Side-chain replacements in a minibinder against a Treponema hemerythrin-like protein

The target was a hemerythrin-like domain-containing protein from Treponema.

Target sequence: MDMDLYITKHRVMQDYLRQLTNLVNGTIDKANAPLIAELINKTTGVLNMHLASEDHFVYPKLLESSDEKIRSITRSYMNEMTGIADSYLAFHKKFNTPSKILANIDEFKRTFKKVRDALLLRIDREEKELYTLTV

Starting binder: MTREERLEKKIKEQGFTDEQLEVVYAAIKRISDYDDDDPDEDENDFGVYDAILDYAKEILKNQ

Every structure and binding outcome here came from computation, and none was measured.

1. The first design made the replacement Val24Trp in helix 2 of the starting binder, our initial template. The valine only grazed the target's Met49. The predicted verdict was a severely impaired binder. Tryptophan made no more of Met49 than valine had, and the binder's Ile59 lost its contact with target Leu5. The large ring may have been hard to accommodate, though the contacts hardly explained so large a drop.

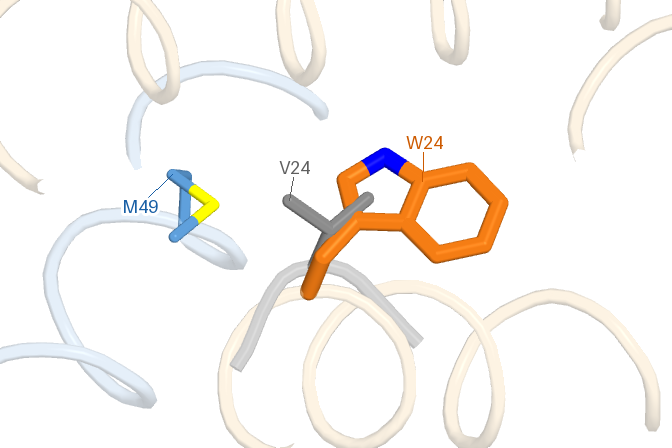
Val24Trp beside target Met49, with the old side chain in gray, the new one in orange and target residues in blue. Throughout, dashed lines are the polar contacts of just the one model drawn; a bond that most other predictions lack is treated as absent in the text.

2. Next came Gly47Ile in helix 3, where the glycine had made only faint contact with target Asn41. Against the template, the advantage in predicted binding went to the variant. Isoleucine lay against the target's Glu38, Asn41 and Lys42. Elsewhere, binder Arg30 reached target Leu51, and binder Asn44 lost a backbone hydrogen bond to target Asn41. The new side chain probably filled empty space against the carbon portions of those polar residues, and replacing a flexible glycine may also have steadied the helix. This design became the template.

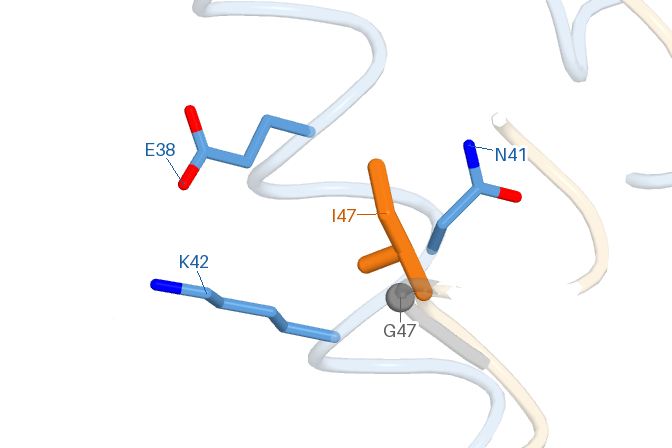
Gly47Ile with target Glu38, Asn41 and Lys42.

3. Asp35Ile changed a binder loop residue that had no lasting contact with the target. Computed binding was flat relative to the template. Isoleucine merely brushed target His92. The binder's Ile31 gained contact with target Asn48, and its Tyr34 with target Leu89 and Ala90, while its Ala27 left target Asn48 and its Asp38 left target Thr97. Gains and losses may have cancelled, and the template stayed.

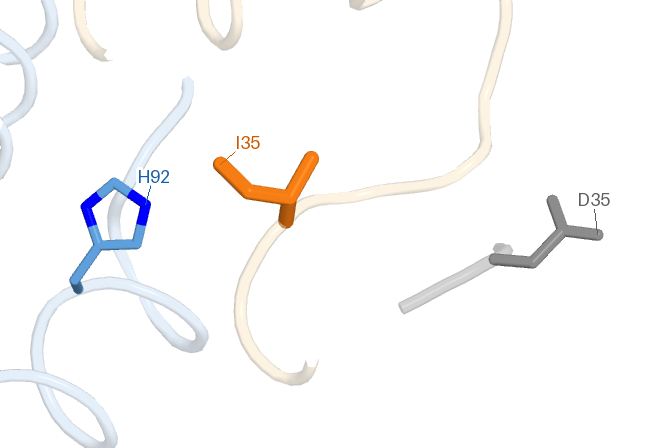
Asp35Ile near target His92, with the old binder laid onto the new pose.

4. Glu58Asp shortened an acidic side chain in helix 3 that rested on target Leu5 and formed a salt bridge with target Lys9. The variant was expected to bind about as well as the template. Aspartate kept both interactions and also settled against Lys9, so the shorter reach apparently sufficed to pair the charges. The template was unchanged.

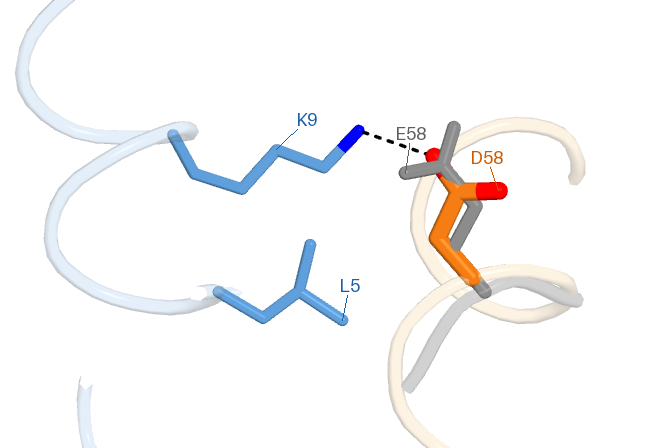
Glu58Asp with target Leu5 and Lys9.

5. Val48Thr put a hydroxyl into helix 3, where valine sat against the target's Asn41 and Thr44. The modelled verdict was an equivalent binder. Threonine, nearly the same shape as valine, held those contacts and hydrogen-bonded to the backbone and side chain of Asn41. The new bonds may only have repaid the cost of taking the hydroxyl out of water. Valine stayed.

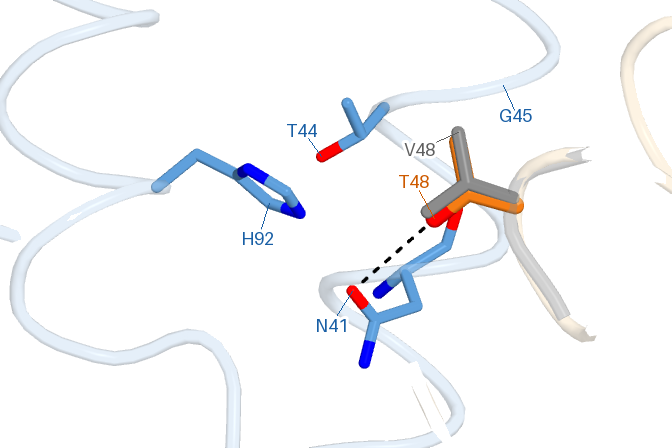
Val48Thr among target Asn41, Thr44, Gly45 and His92.

6. Glu19Asn, in helix 2, replaced a glutamate that hydrogen-bonded to target His56. In predicted binding, variant and template tied. The shorter asparagine found no consistent partner on the target, which suggested that this hydrogen bond contributed little. The template kept its glutamate.

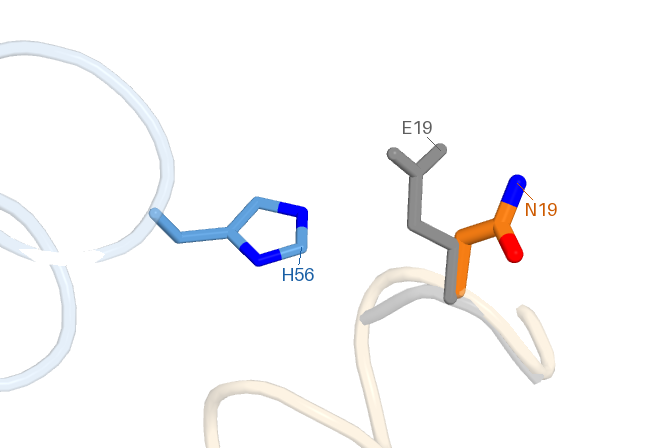
Glu19Asn beside target His56.

7. This design paired Asn44Gln with Glu58Ser, both in helix 3. Asn44 hydrogen-bonded to target Asn41 and touched target Thr97, while Glu58 met the target's Leu5 and Lys9. Modelled binding stayed level with the template. Glutamine preserved the asparagine's contacts and added target Pro98. Serine gave up Leu5 and traded the Lys9 salt bridge for a hydrogen bond. Either both changes were mild or they offset each other, and neither was carried forward.

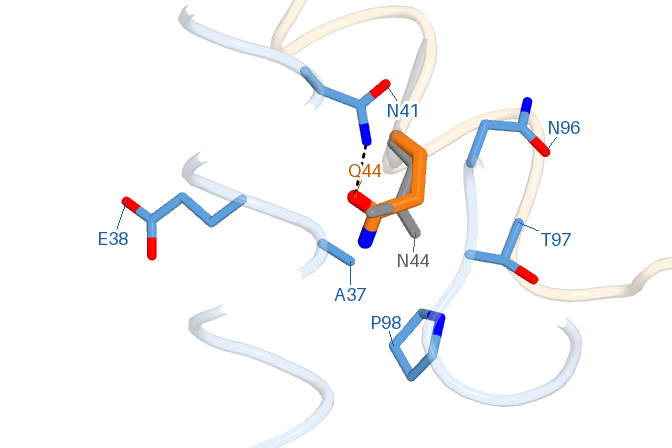
Asn44Gln with target residues including Asn41, Thr97 and Pro98.

8. Asp35Ile and Glu58Asp were then combined, changing the binder's loop aspartate, which had no regular target partner, and its glutamate beside target Leu5 and Lys9. The variant was predicted to bind more tightly than the template. As before, Ile35 skimmed target His92, and Asp58 kept the salt bridge while lying against Leu5 and Lys9. In helix 2, the binder's Glu19, Glu22 and Val23 gained contact with target Phe57, His56 and Ser53, respectively, although some contacts with target Asn48 and Thr97 were lost. Each replacement had tied alone, so small effects may have added up, perhaps by adjusting how helix 2 sat. Both joined Gly47Ile in the new template.

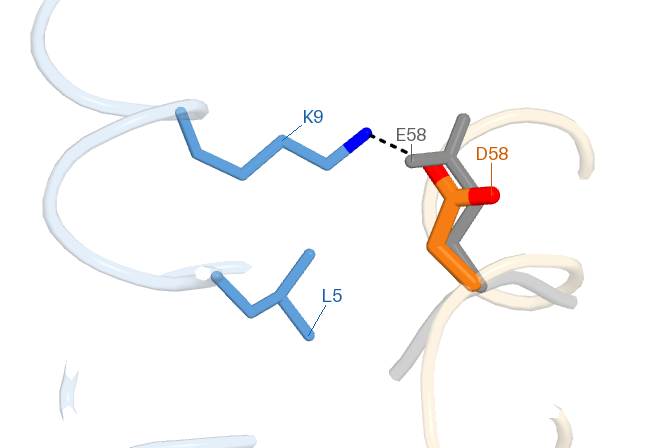
Glu58Asp beside target Leu5 and Lys9.

9. Ala27Met and Tyr34Gly both altered helix 2. The alanine touched target Met49, and the tyrosine covered target Leu89 and Ala90. The computed verdict was a greatly impaired binder. Methionine reached target Ala52 as well as Met49, but glycine lost the tyrosine's contacts, and binder Glu19 came away from target His56 and Phe57. Uncovering a nonpolar patch, loosening the helix or crowding position 27 could each have contributed. The pair was dropped.

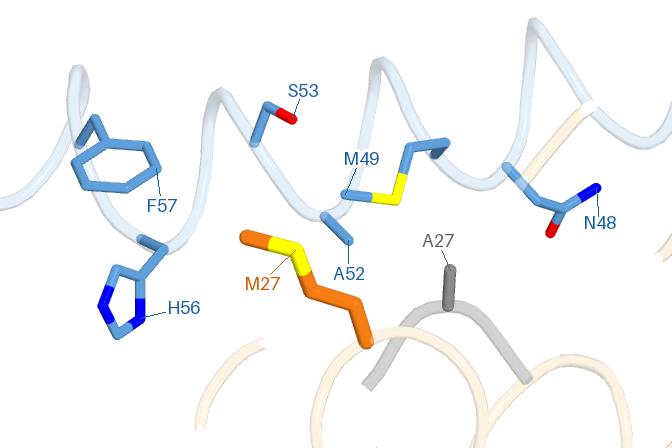
Ala27Met with target residues including Asn48, Met49 and Ala52.

10. Asp45Val removed a charge from helix 3, at a position just within reach of target Asn96. Predicted binding was essentially unchanged from the template. Valine made no persistent target contact, and binder Arg30 lost its hydrogen bond to target Asn48. Position 45 seemed too peripheral to matter much, and the aspartate remained.

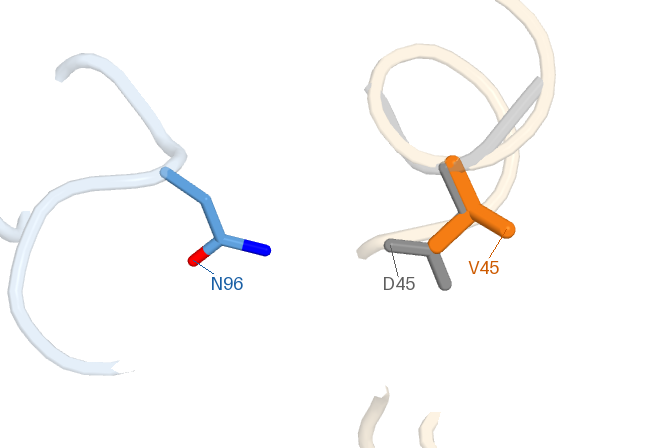
Asp45Val near target Asn96.

11. Leu60Pro changed a residue in the binder's C-terminal loop that leaned on target Phe57. The variant was expected to hold the target as well as the template did. Proline only grazed target Leu5, but binder Ile59 took up contact with Phe57, possibly compensating. The binder's Asp36 and Glu41 also lost their salt bridges to target Lys93 and Lys100, with no evident net cost. The template stood.

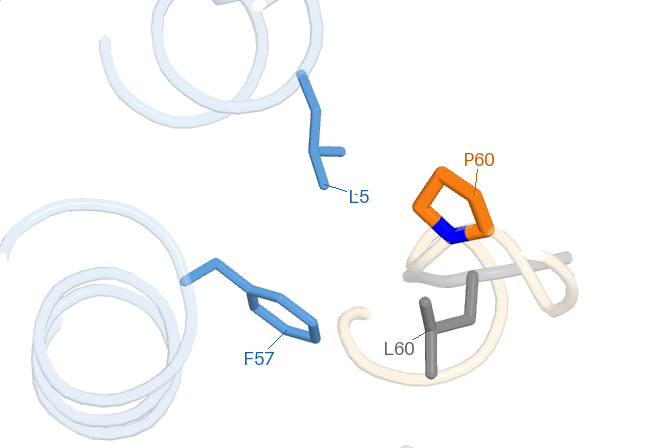
Leu60Pro with target Leu5 and Phe57.

12. Ala27Asn and Ile59Gln introduced amides into helix 2 and the C-terminal loop, where alanine had touched target Met49 and isoleucine target Leu5. The predicted verdict was an impaired binder. Asn27 left Met49 for target Asn48 and Ala52, hydrogen-bonding to the Asn48 backbone. Gln59 kept Leu5 and bonded to target Ser53, while binder Val23 lost Ser53 and binder Arg30 lost its salt bridge to target Asp55. The new bonds perhaps failed to pay for placing polar groups on a largely nonpolar surface, though neither replacement was tested alone. Both were set aside.

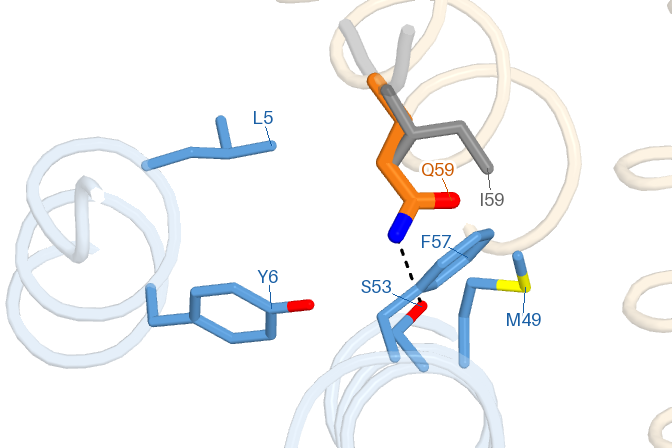
Ile59Gln among target Leu5, Tyr6, Met49, Ser53 and Phe57.

13. Arg30Asn in helix 2 came with Asn44Tyr in helix 3. On the target, the arginine hydrogen-bonded to Asn48, lay across Leu51 and Ala52 and paired with Asp55, while the asparagine engaged Asn41 and Thr97. The comparison with the template ended in a tie for computed binding. Asn30 retained only glancing contacts, and Tyr44 lost the hydrogen bond to Asn41 but spread over target Ala37, Thr97 and Pro98. The ring may have made up for the missing arginine, or neither change mattered much. The template was retained.

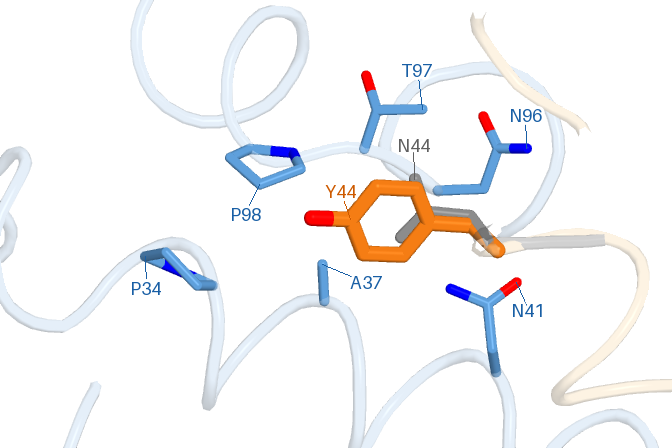
Asn44Tyr with target residues including Ala37, Asn41, Thr97 and Pro98.

14. Ala27Ile and Val48Ser enlarged the helix 2 residue facing target Met49 and shrank the helix 3 residue facing target Asn41 and Thr44. Predicted binding fell far below the template's. Isoleucine touched target Met49 and Ala52, serine had no stable contact, and the binder shifted on the target, with its Glu19 leaving His56 and Phe57. Extra bulk on one helix and lost support on the other could have unseated it, but their shares could not be separated. Neither was kept.

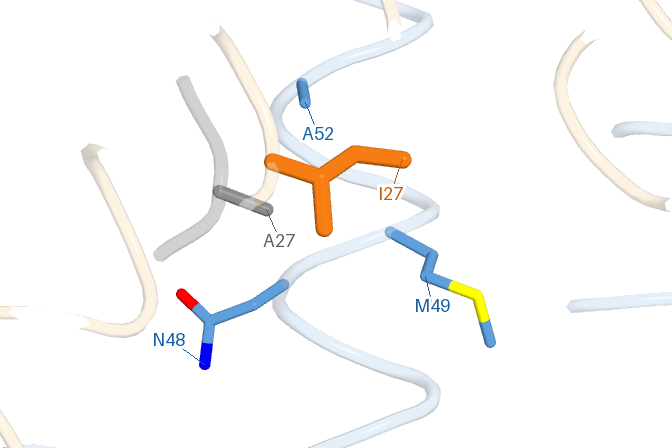
Ala27Ile with target Asn48, Met49 and Ala52.

15. Glu19Val revisited the helix 2 glutamate, which in this template hydrogen-bonded to target His56 and rested against both it and target Phe57. The variant was modelled to bind as well as the template. Valine kept only Phe57, and binder Ile59 switched from target Leu5 to Phe57. As with asparagine here, the bond to His56 appeared dispensable. The template did not change.

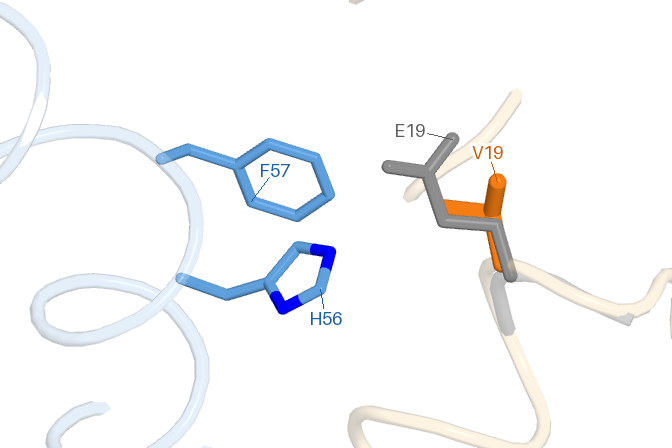
Glu19Val beside target His56 and Phe57.

16. Asp36Glu and Asp58Ile altered the binder's salt-bridge partners for target Lys93 and Lys9. Asp36 sat in a loop, and Asp58, in helix 3, also touched target Leu5. The predicted verdict was an equivalent binder. Each new side chain still touched its lysine, but without a salt bridge. The binder's Ala56 and Leu60 gained target Met49, and its Ile59 gained target Tyr6, which may have balanced those losses and others around target His56. Both aspartates stayed.

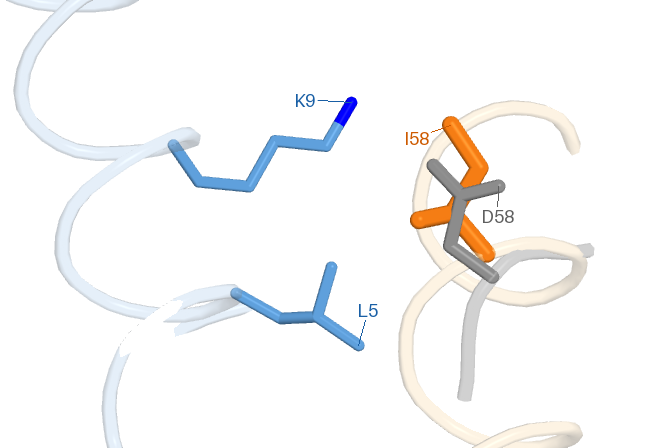
Asp58Ile with target Leu5 and Lys9.

17. Ala26Asp and Asp58Gln changed a helix 2 alanine that skimmed target Ala52 and the helix 3 aspartate beside target Leu5 and Lys9. Neither variant nor template had the advantage in predicted binding. Asp26 settled against Ala52 and hydrogen-bonded to target His56, which binder Glu19 released. Gln58 kept Leu5 and held Lys9 through a hydrogen bond. These looked like exchanges of similar worth, and the template stood.

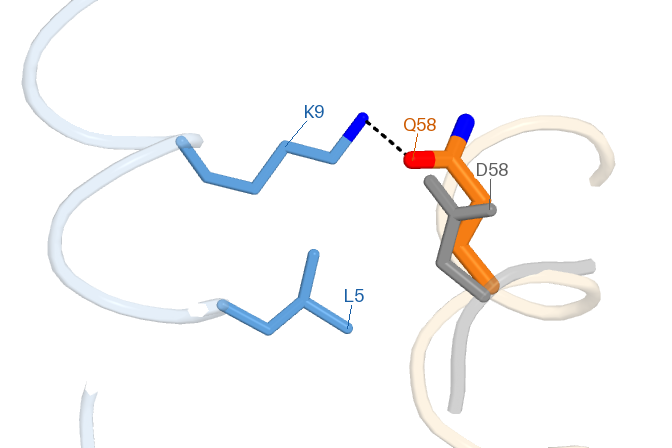
Asp58Gln with target Leu5 and Lys9.

The best design overall was the eighth, carrying Asp35Ile, Gly47Ile and Glu58Asp. It was predicted to bind far better than the starting binder, and its interface was modelled with confidence.

Final binder: MTREERLEKKIKEQGFTDEQLEVVYAAIKRISDYIDDDPDEDENDFIVYDAILDYAKDILKNQ

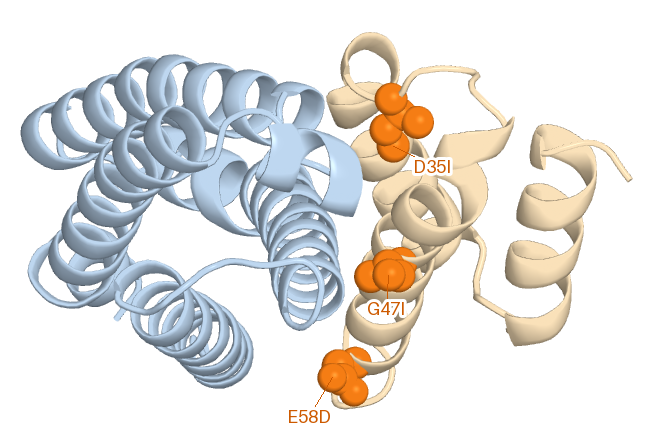
The final complex, with the target in pale blue, the binder in pale orange and the side chains that differ from the start as orange spheres.

So what did this target want from a binder? The predictions favored closely fitting nonpolar side chains along helices 2 and 3. The clearest gain came from isoleucine at binder position 47, against target Glu38, Asn41 and Lys42. The binder's Val23, Ala27, Ile52 and Tyr55 surrounded target Met49, with Tyr55 also hydrogen-bonding to target His50, although of these only Ala27 was varied. The favored designs kept binder position 27 small, 34 aromatic, 48 valine-shaped and 59 nonpolar, but the evidence against departures there came from paired replacements.

Around that core, the predictions favored binder Ile35 and Asp58 together, though neither alone. They tolerated varied chemistry at binder positions 19, 44 and 58, often within paired replacements, and did not require the salt bridge to target Lys9. Extra hydrogen bonds brought no reliable gain. What they argued against was tryptophan at binder position 24, and a larger residue at 27 combined with glycine at 34, serine at 48 or glutamine at 59.